# A nanobody against STH1464, mutation by mutation

A phenylalanine, set among leucines and bordered by charged side chains, marked a largely helical site on the UPF0122 protein STH1464 from Symbiobacterium thermophilum. The structures and binding effects described here were all predicted by computation, and none was measured.

Target sequence: MKDVQRIALLFDFYGPLLTERQQELIRAYYLEDHSLAEIADADGVSRQAVHELIRRSEAALQEYEQRLGFVAEHQRRLRLLDELQEALDRADLSAARRALAALRAEA

Starting nanobody: EVQLVESGGGLVQPGGSLRLSCAASGFTFRNYGMSWVRQAPGKGLEWVATIRQRIGRIDYVDSVKGRFTISRDNAKKSLYLQMNSLRAEDTAVYYCAKFYLRPGSSFSRGQGTLVTVSS

The two are predicted to dock like this:
């Protein structure tokens, strides 16, 4: 599963809005690749307790994206830049102008 | 240099109202979505509201819906938060925030303005 890439991206945008504890867990589990067992042992709690708090932290990140949409906006902007480049490469000025207009509307 | 200066905080009784202001400089204000975030004593940051650069897109955390109103004035490079029906749990330092829409971003904020809701 590719959850790591998605969660890391969400964390890049919304990490500051998580509690410090949630940030520590997301970093340890997703960014530093520590196991649930390693985190649980370090914290003196069960693996299930760690897993549950990580799940709630993931849900918080997803809720911020549902409300704010910053990741979707970023990805859409990247797609429009790609479309513009492709249109220019094939000398399709009509398509290039459409992509540019869409990019300007988002500014 | 991005500068955000919050003002308008103070002591208010439950049920009361306050209007926060944020003066922005150092960037093209009208091109960015702006947010209010808050930090209660001893707690982490909580997102409160966002107003997009384009008209009509406003979002609030559920706990303040119907009580708080975010607005902006692009000509004055100012962001506002009208807070009505204030509750004790609204006590926090309130920050005006500019989020970056890029991977690895954080946000810029000012020094904050303290709102205390207490009888």
């Amino acid at each position: 599963m590719k959850d790591v890439q998605r969660i890391a991206l969400l964390f890049d945008f919304y990490g500051p809005l998580l509690t410090e504890r949630q940030q520590e867990l997301i970093r340890a589990y997703y960014l530093e690749d520590h196991s649930l067992a390693e985190i649980a042992d370090a914290d003196g709690v069960s693996r299930q307790a760690v897993h549950e708090l990580i799940r709630r932290s993931e849900a918080a990140l997803q809720e911020y994206e549902q409300r704010l949409g910053f990741v979707a906006e970023h990805q859409r902007r990247l797609r429009l830049l790609d479309e513009l480049q492709e249109a220019l490469d094939r000398a399709d000025l009509s398509a290039a102008r459409r992509a540019l207009a869409a990019l300007r509307a988002e500014a | 240099e991005v500068q955000l200066v919050e003002s308008g905080g103070g002591l208010v009784q439950p049920g009361g109202s306050l209007r926060l202001s944020c003066a922005a400089s150092g960037f093209t204000f009208r091109n960015y979505g702006m947010s209010w975030v808050r930090q209660a004593p001893g707690k982490g940051l909580e997102w409160v509201a966002t107003i997009r650069q384009r008209i009509g897109r406003i979002d609030y955390v559920d706990s303040v819906k119907g009580r708080f109103t975010i607005s902006r004035d692009n000509a004055k490079k100012s962001l506002y938060l009208q807070m009505n029906s204030l509750r004790a749990e609204d006590t926090a330092v309130y920050y005006c925030a500019k989020f970056y829409l890029r991977p690895g971003s954080s946000f810029s904020r000012g020094q904050g303005t303290l709102v205390t809701v207490s009888s």

Numbering ran sequentially along each chain, without an antibody scheme. That phenylalanine, target Phe70, initially met Phe99 and Leu101 of the binder's third binding loop, CDR3. In CDR2, Arg52 hydrogen-bonded to the backbone of target Leu68 and formed a salt bridge with target Glu73. Framework Trp47 rested against target Leu17, Tyr64, Arg67 and Leu68. Each variant was made from the working design, the best nanobody up to that point.

## p.Asn31Arg, p.Arg52Asn and p.Arg54Lys

These mutations, the first in CDR1 and the others in CDR2, ranked worse and were dropped. The binder could no longer be placed reliably. Arg52 had engaged target Leu68 and Glu73, and Arg54 the backbone of target Ala105, so losing either arginine may have mattered. Asn31 had only grazed the target.

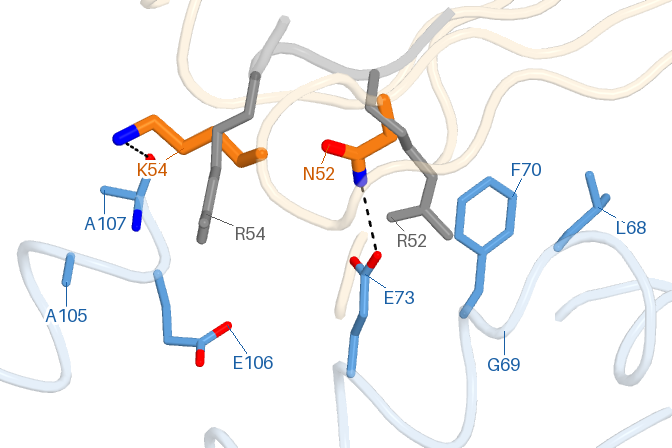
Binder mutations p.Arg54Lys and p.Arg52Asn, with old side chains gray and new ones orange, near target Leu68, Glu73 and Ala105 in blue. Only one of the repeated predictions is pictured each time, with dashes for its possible hydrogen bonds; the text counts only contacts that most of the models share.

## p.Leu101Pro, p.Pro103Gly and p.Phe107His

The calculation disfavored this CDR3 variant, which was discarded without yielding a dependable structure. Leu101 had covered target Phe70, Pro103 had met target Leu9, Phe13 and His74, and Phe107 had lain against target Pro16. Disturbing so much nonpolar contact at once plausibly unseated the loop.

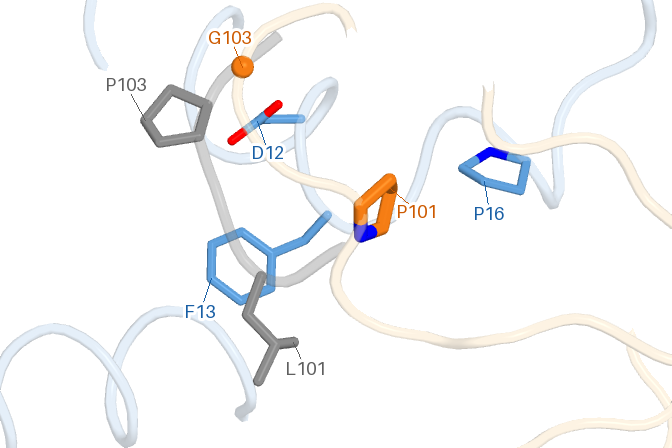
Mutations p.Leu101Pro and p.Pro103Gly near target Asp12, Phe13 and Pro16, with the old binder laid onto the new pose.

## p.Arg52Phe, p.Gln53Met and p.Gly104Arg

Predicted affinity hardly moved with this combination, and the starting design stayed. Phe52 traded arginine's polar bonds for nonpolar contact with target Leu68 and Phe70, while Met53 reached target Glu106 and CDR3 Arg104 engaged target Asp12. Binder Arg54 took over the salt bridge to target Glu73, perhaps offsetting the loss.

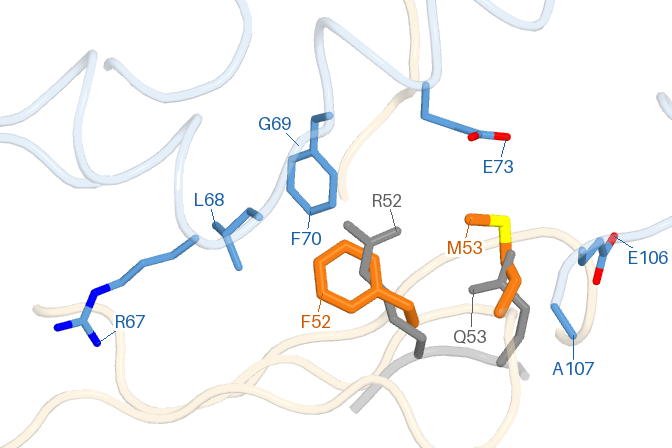
Mutations p.Arg52Phe and p.Gln53Met with target Leu68, Phe70, Glu73 and Glu106.

## p.Asp59Glu

Lengthening this CDR2 acid left the ranking about level, and it was not retained. Glu59 lay against target Arg67 and Leu68, where aspartate had only brushed the arginine. Binder Trp47 lost its contact with that leucine, however, suggesting an even trade.

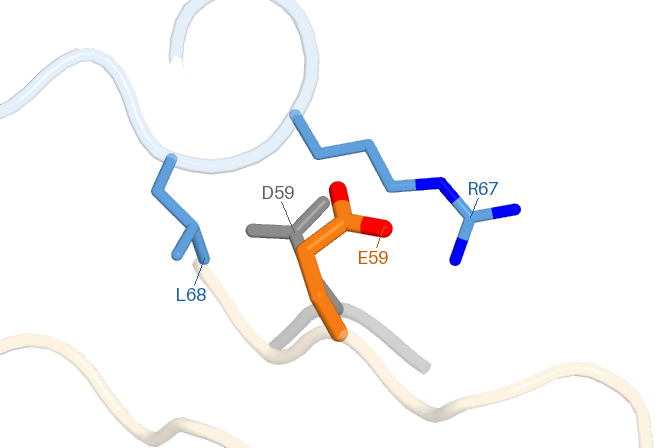
Mutation p.Asp59Glu beside target Arg67 and Leu68.

## p.Phe99Leu, p.Tyr100Gly and p.Leu101Pro

This CDR3 variant ranked better and became the working design. Leu99 preserved the contacts with target Leu17 and Phe70. Where Tyr100 had skimmed target Phe13, Gly100 bonded to it backbone to backbone, and Pro101 settled against the same residue. The binder shifted, bringing framework Leu45 onto target Leu18. Having no side chain, glycine may have let the main chains approach, although its contribution was not isolated.

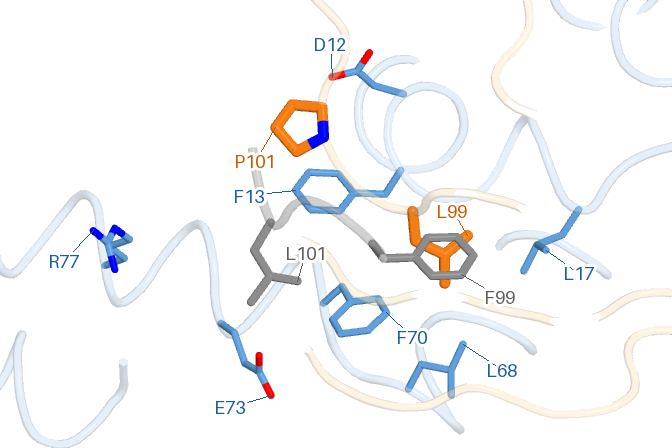
Mutations p.Phe99Leu and p.Leu101Pro with target Phe13, Leu17 and Phe70.

## p.Thr50Met, p.Ala97Ile and p.Ser108Met

Predicted affinity fell with these enlargements, which were set aside. No trustworthy binding arrangement emerged. CDR2 Thr50 had already fitted against target Leu68 and Phe70, while CDR3 Ala97 and Ser108 had lightly touched target Pro16, so the added bulk may have lacked room.

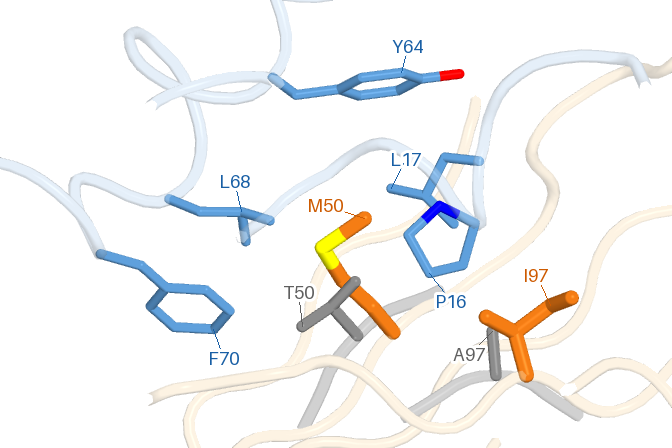
Mutations p.Thr50Met and p.Ala97Ile near target Pro16, Leu17, Leu68 and Phe70.

## p.Arg102Pro

Proline at CDR3 position 102 was favored by the calculation and carried forward. Arginine had scarcely reached target Asp12, whereas proline sat against it. The gain belonged to this mutation alone. Because proline's ring restricts the backbone, it may have steadied the loop as well as adding contact.

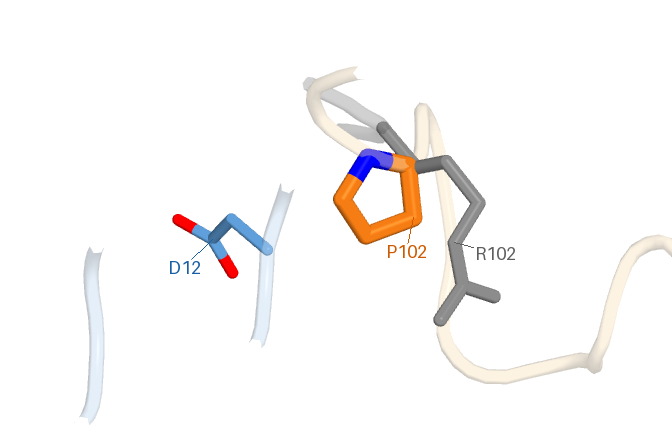
Mutation p.Arg102Pro beside target Asp12.

## p.Arg52Phe, p.Gly56Asn and p.Pro102Arg

Together these mutations ranked worse and were not kept. Phe52 stayed on target Phe70 but gave up the polar bonds to target Leu68 and Glu73, and Asn56 reached target Ala107. Arg102 replaced proline's packing with a hydrogen bond from its backbone to target Asp12. Reversing the preceding gain was a likely cost.

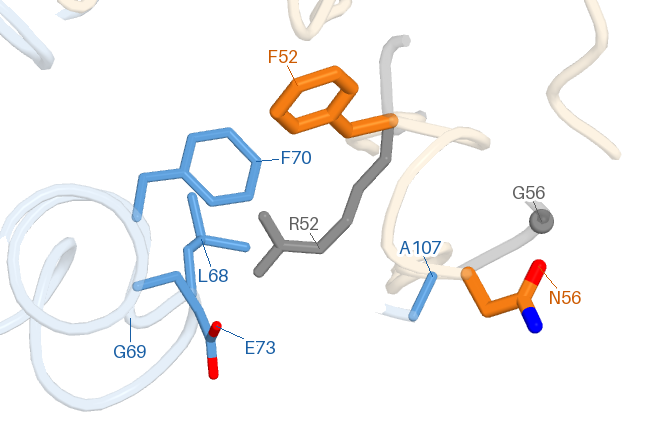
Mutations p.Arg52Phe and p.Gly56Asn with target Phe70, Glu73 and Ala107.

## p.Pro101Gly, p.Pro102Gly and p.Phe107Leu

The calculation was largely indifferent to this CDR3 set, so the prolines stayed. Both glycines formed backbone hydrogen bonds to target Asp12, which binder Ser105 also engaged, while Leu107 loosened the contact with target Gln23. The new bonds may have compensated for lost packing and rigidity.

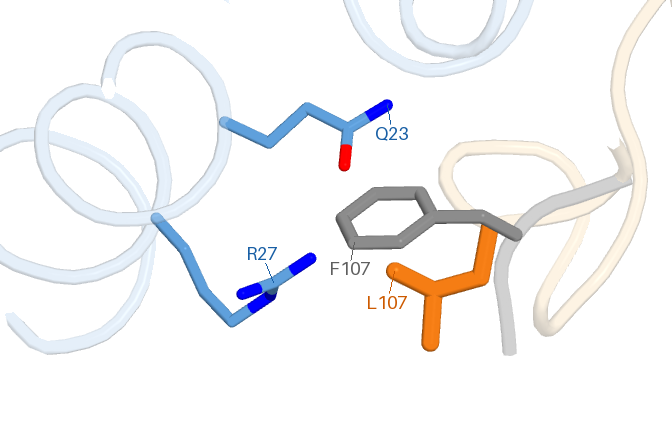
Mutation p.Phe107Leu near target Gln23 and Arg27.

## p.Gly56Asn, p.Ser105Asn and p.Phe107Gln

These amide substitutions ranked about the same and were not adopted. None made lasting contact with the target. Phe107's contact with target Gln23 and Pro102's with target Asp12 both disappeared, suggesting that neither was essential.

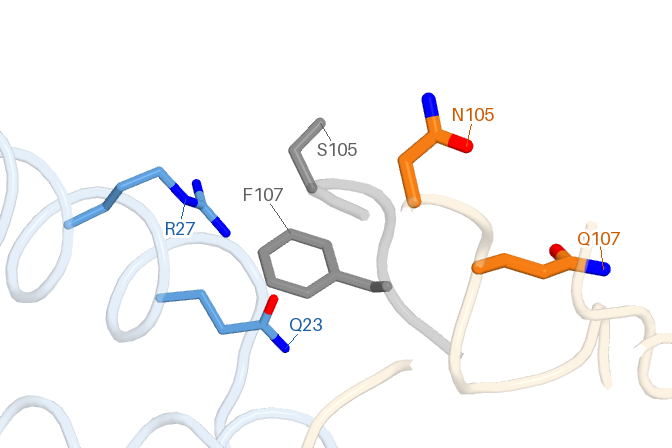
Mutations p.Phe107Gln and p.Ser105Asn with target Gln23 and Arg27.

## p.Arg52Asn, p.Gly100Asn and p.Pro101Leu

Predicted affinity fell sharply for this variant, and the working design stood. No credible complex was obtained. The mutations removed Arg52 from target Leu68, Phe70 and Glu73 while also replacing the pair that held target Phe13. Weakening CDR2 and CDR3 together could have accounted for the size of the loss.

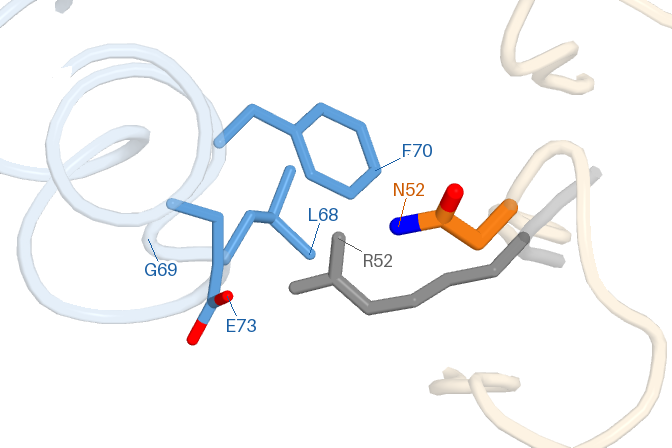
Mutation p.Arg52Asn near target Leu68, Phe70 and Glu73.

## p.Gly56Asn, p.Pro101Leu and p.Phe107Leu

This combination roughly tied with the working design and did not replace it. Leu101 kept proline's contact with target Phe13 and extended to target Asp12 and His74, while Asn56 and Leu107 found no stable partner. Leucine at 101 therefore seemed unlikely to explain the previous loss by itself.

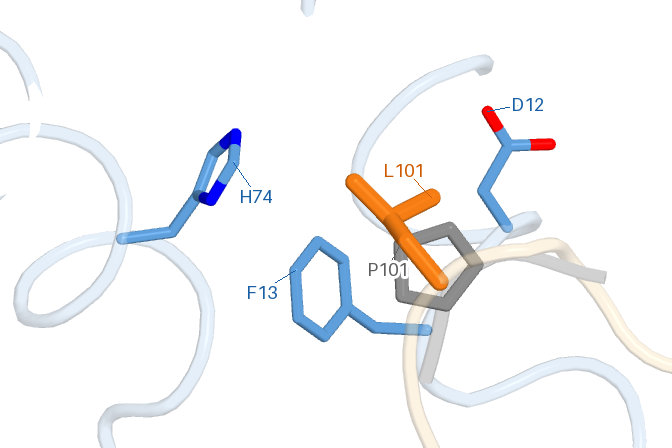
Mutation p.Pro101Leu with target Asp12, Phe13 and His74.

## p.Arg52Phe, p.Gln53Pro and p.Ile58Thr

This CDR2 variant ranked slightly better, and all its mutations entered the working design. Phe52 lay across target Leu68 and Phe70, a nonpolar surface suited to an aromatic ring, at the price of arginine's polar bonds. Like their predecessors, Pro53 only grazed target Phe70 and Thr58 made no steady contact. Binder Ile55 gained target Glu106, while Arg54 approached target Arg77. No single mutation could be credited.

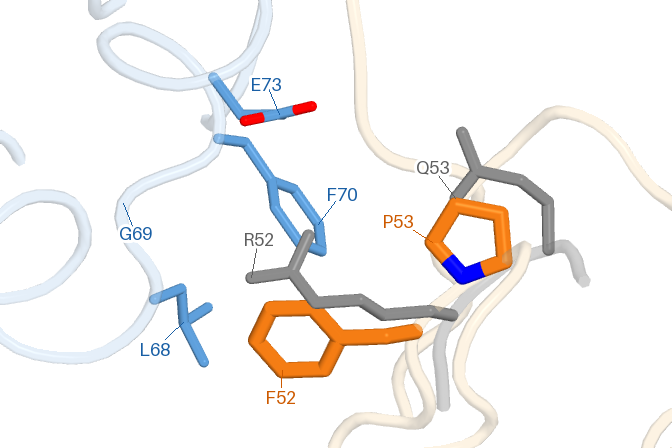
Mutations p.Arg52Phe and p.Gln53Pro beside target Leu68, Phe70 and Glu73.

## p.Pro101Phe, p.Ser106Arg and p.Ser108Asn

These CDR3 mutations were disfavored and left behind. Phe101 retained target Phe13 and added target His74, but Arg106 and Asn108 held nothing steadily. Binder Ile55, Asp59 and Pro102 all lost packing, so accommodating the new residues may have disturbed the wider fit.

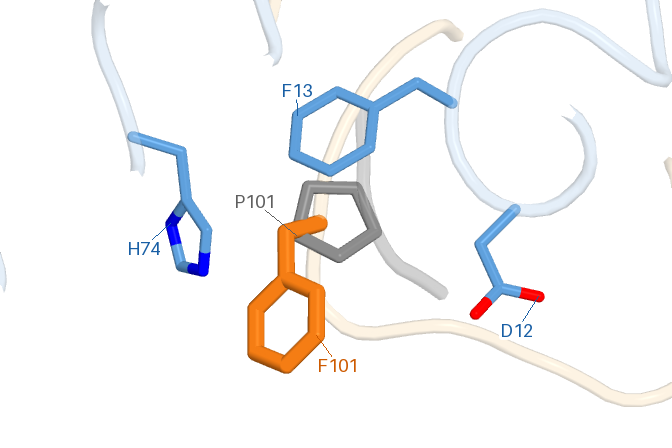
Mutation p.Pro101Phe with target Asp12, Phe13 and His74.

## p.Ile55His

Histidine at CDR2 position 55 lowered predicted affinity, and isoleucine stayed. Ile55 had engaged target Glu106, whereas His55 touched both target Glu106 and Ala107 and hydrogen-bonded to their backbones. Elsewhere, binder Leu45 lost target Thr19 and Pro102 lost target Asp12. Bonds to the possibly mobile end of the target apparently did not repay those changes.

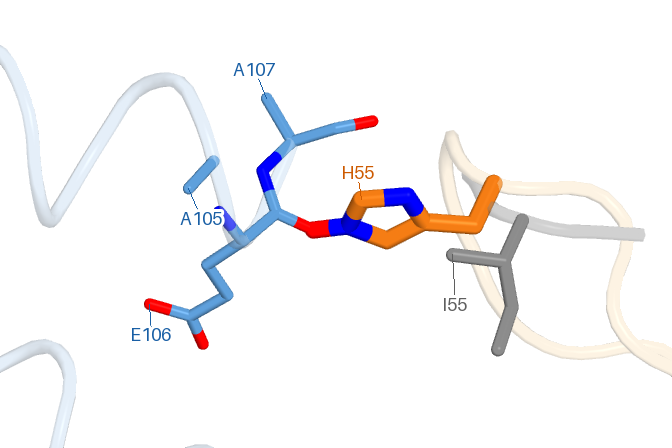
Mutation p.Ile55His near target Ala105, Glu106 and Ala107.

## p.Arg54Trp

Tryptophan at CDR2 position 54 ranked worse and was rejected. Arg54 had rested against target Arg77 despite their shared positive charge. Trp54 made no lasting contact, and binder Ile55 lost its packing against target Glu106. The lost contacts seemingly outweighed any relief from repulsion.

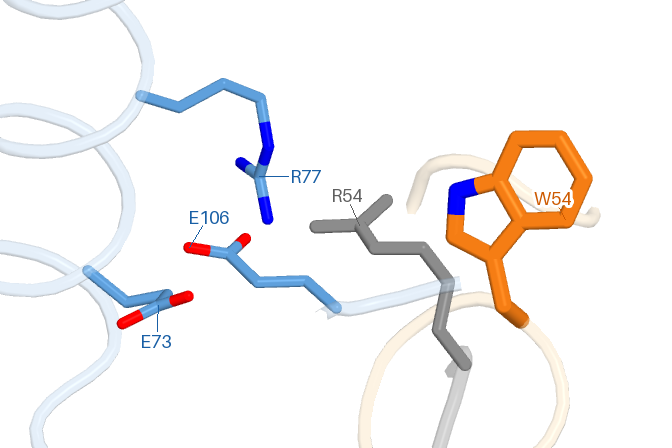
Mutation p.Arg54Trp with target Glu73, Arg77 and Glu106.

## p.Gly100Glu, p.Ser106Glu and p.Phe107Ile

The calculation disfavored this CDR3 set, which went no further. Glu100 met target Phe70 and formed a salt bridge with target Arg77, but the backbone bond to target Phe13 vanished. Ile107 pressed closer to target Pro16, and the binder's new Glu106 stayed free. The binder shifted, taking Leu45 off target Leu18 and Thr19, which suggested that the new ion pair came with a poorer overall fit.

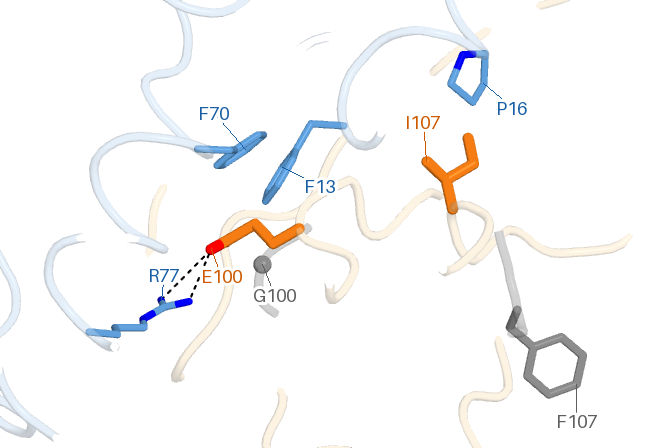
Mutations p.Phe107Ile and p.Gly100Glu near target Phe13, Pro16, Phe70 and Arg77, with the old binder laid onto the new pose.

## p.Ile55Tyr, p.Asp59Gln and p.Lys98Met

Predicted affinity declined with these mutations, and none was kept. Tyr55 met target Ala107 instead of target Glu106, while CDR3 Met98 remained as marginal as lysine. Neutral Gln59 bonded to the backbone of target Arg67 but forfeited aspartate's salt bridge, and binder Tyr60 lost its bond to that arginine. Either CDR2 mutation could have been responsible.

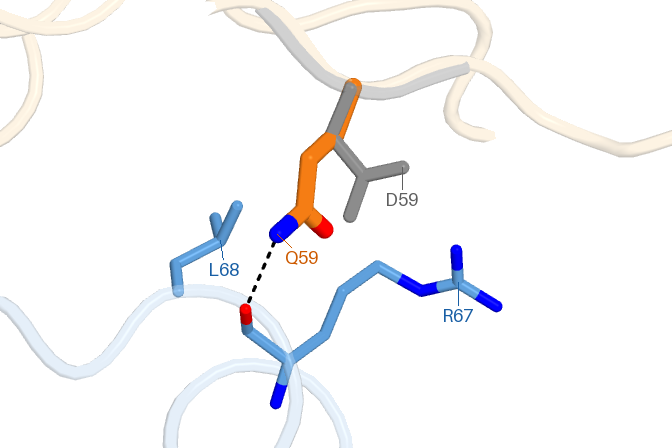
Mutation p.Asp59Gln beside target Arg67 and Leu68.

## The final design and the target's preferences

The best design combined p.Arg52Phe, p.Gln53Pro, p.Ile58Thr, p.Phe99Leu, p.Tyr100Gly, p.Leu101Pro and p.Arg102Pro. It ranked far better than the start, with moderate confidence in its predicted interface.

Final sequence: EVQLVESGGGLVQPGGSLRLSCAASGFTFRNYGMSWVRQAPGKGLEWVATIFPRIGRTDYVDSVKGRFTISRDNAKKSLYLQMNSLRAEDTAVYYCAKLGPPPGSSFSRGQGTLVTVSS

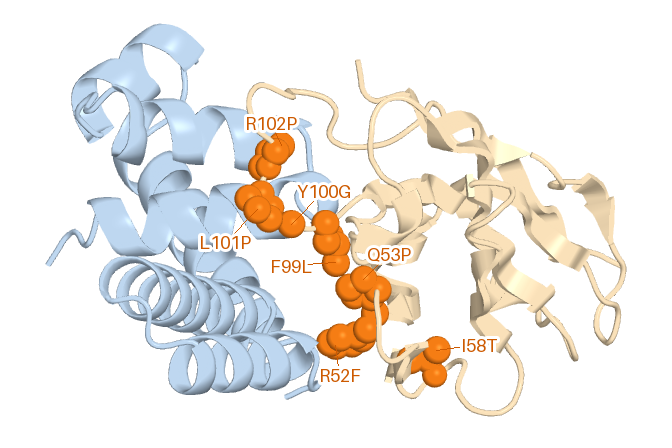
The final complex, with the target pale blue, the binder pale orange and side chains differing from the start as orange spheres.

The predictions favored a binder that covered target Leu17, Leu68 and Phe70 with compact Thr50 and nonpolar Phe52 and Leu99, flanked by framework Leu45 and Trp47. Along target Asp12 and Phe13, they favored glycine at binder position 100 followed by two prolines, although leucine at 101 or a glycine pair was tolerated in combination. At the rim, they preferred Arg54, aliphatic Ile55 and an acid at 59 facing target Arg67. Binder position 107 accepted varied side chains.

The calculations argued directly against tryptophan at binder position 54 and histidine at 55. On the weaker evidence of combined mutations, they also discouraged asparagine at 52, a side chain at 100, and added bulk across 50, 97 and 108.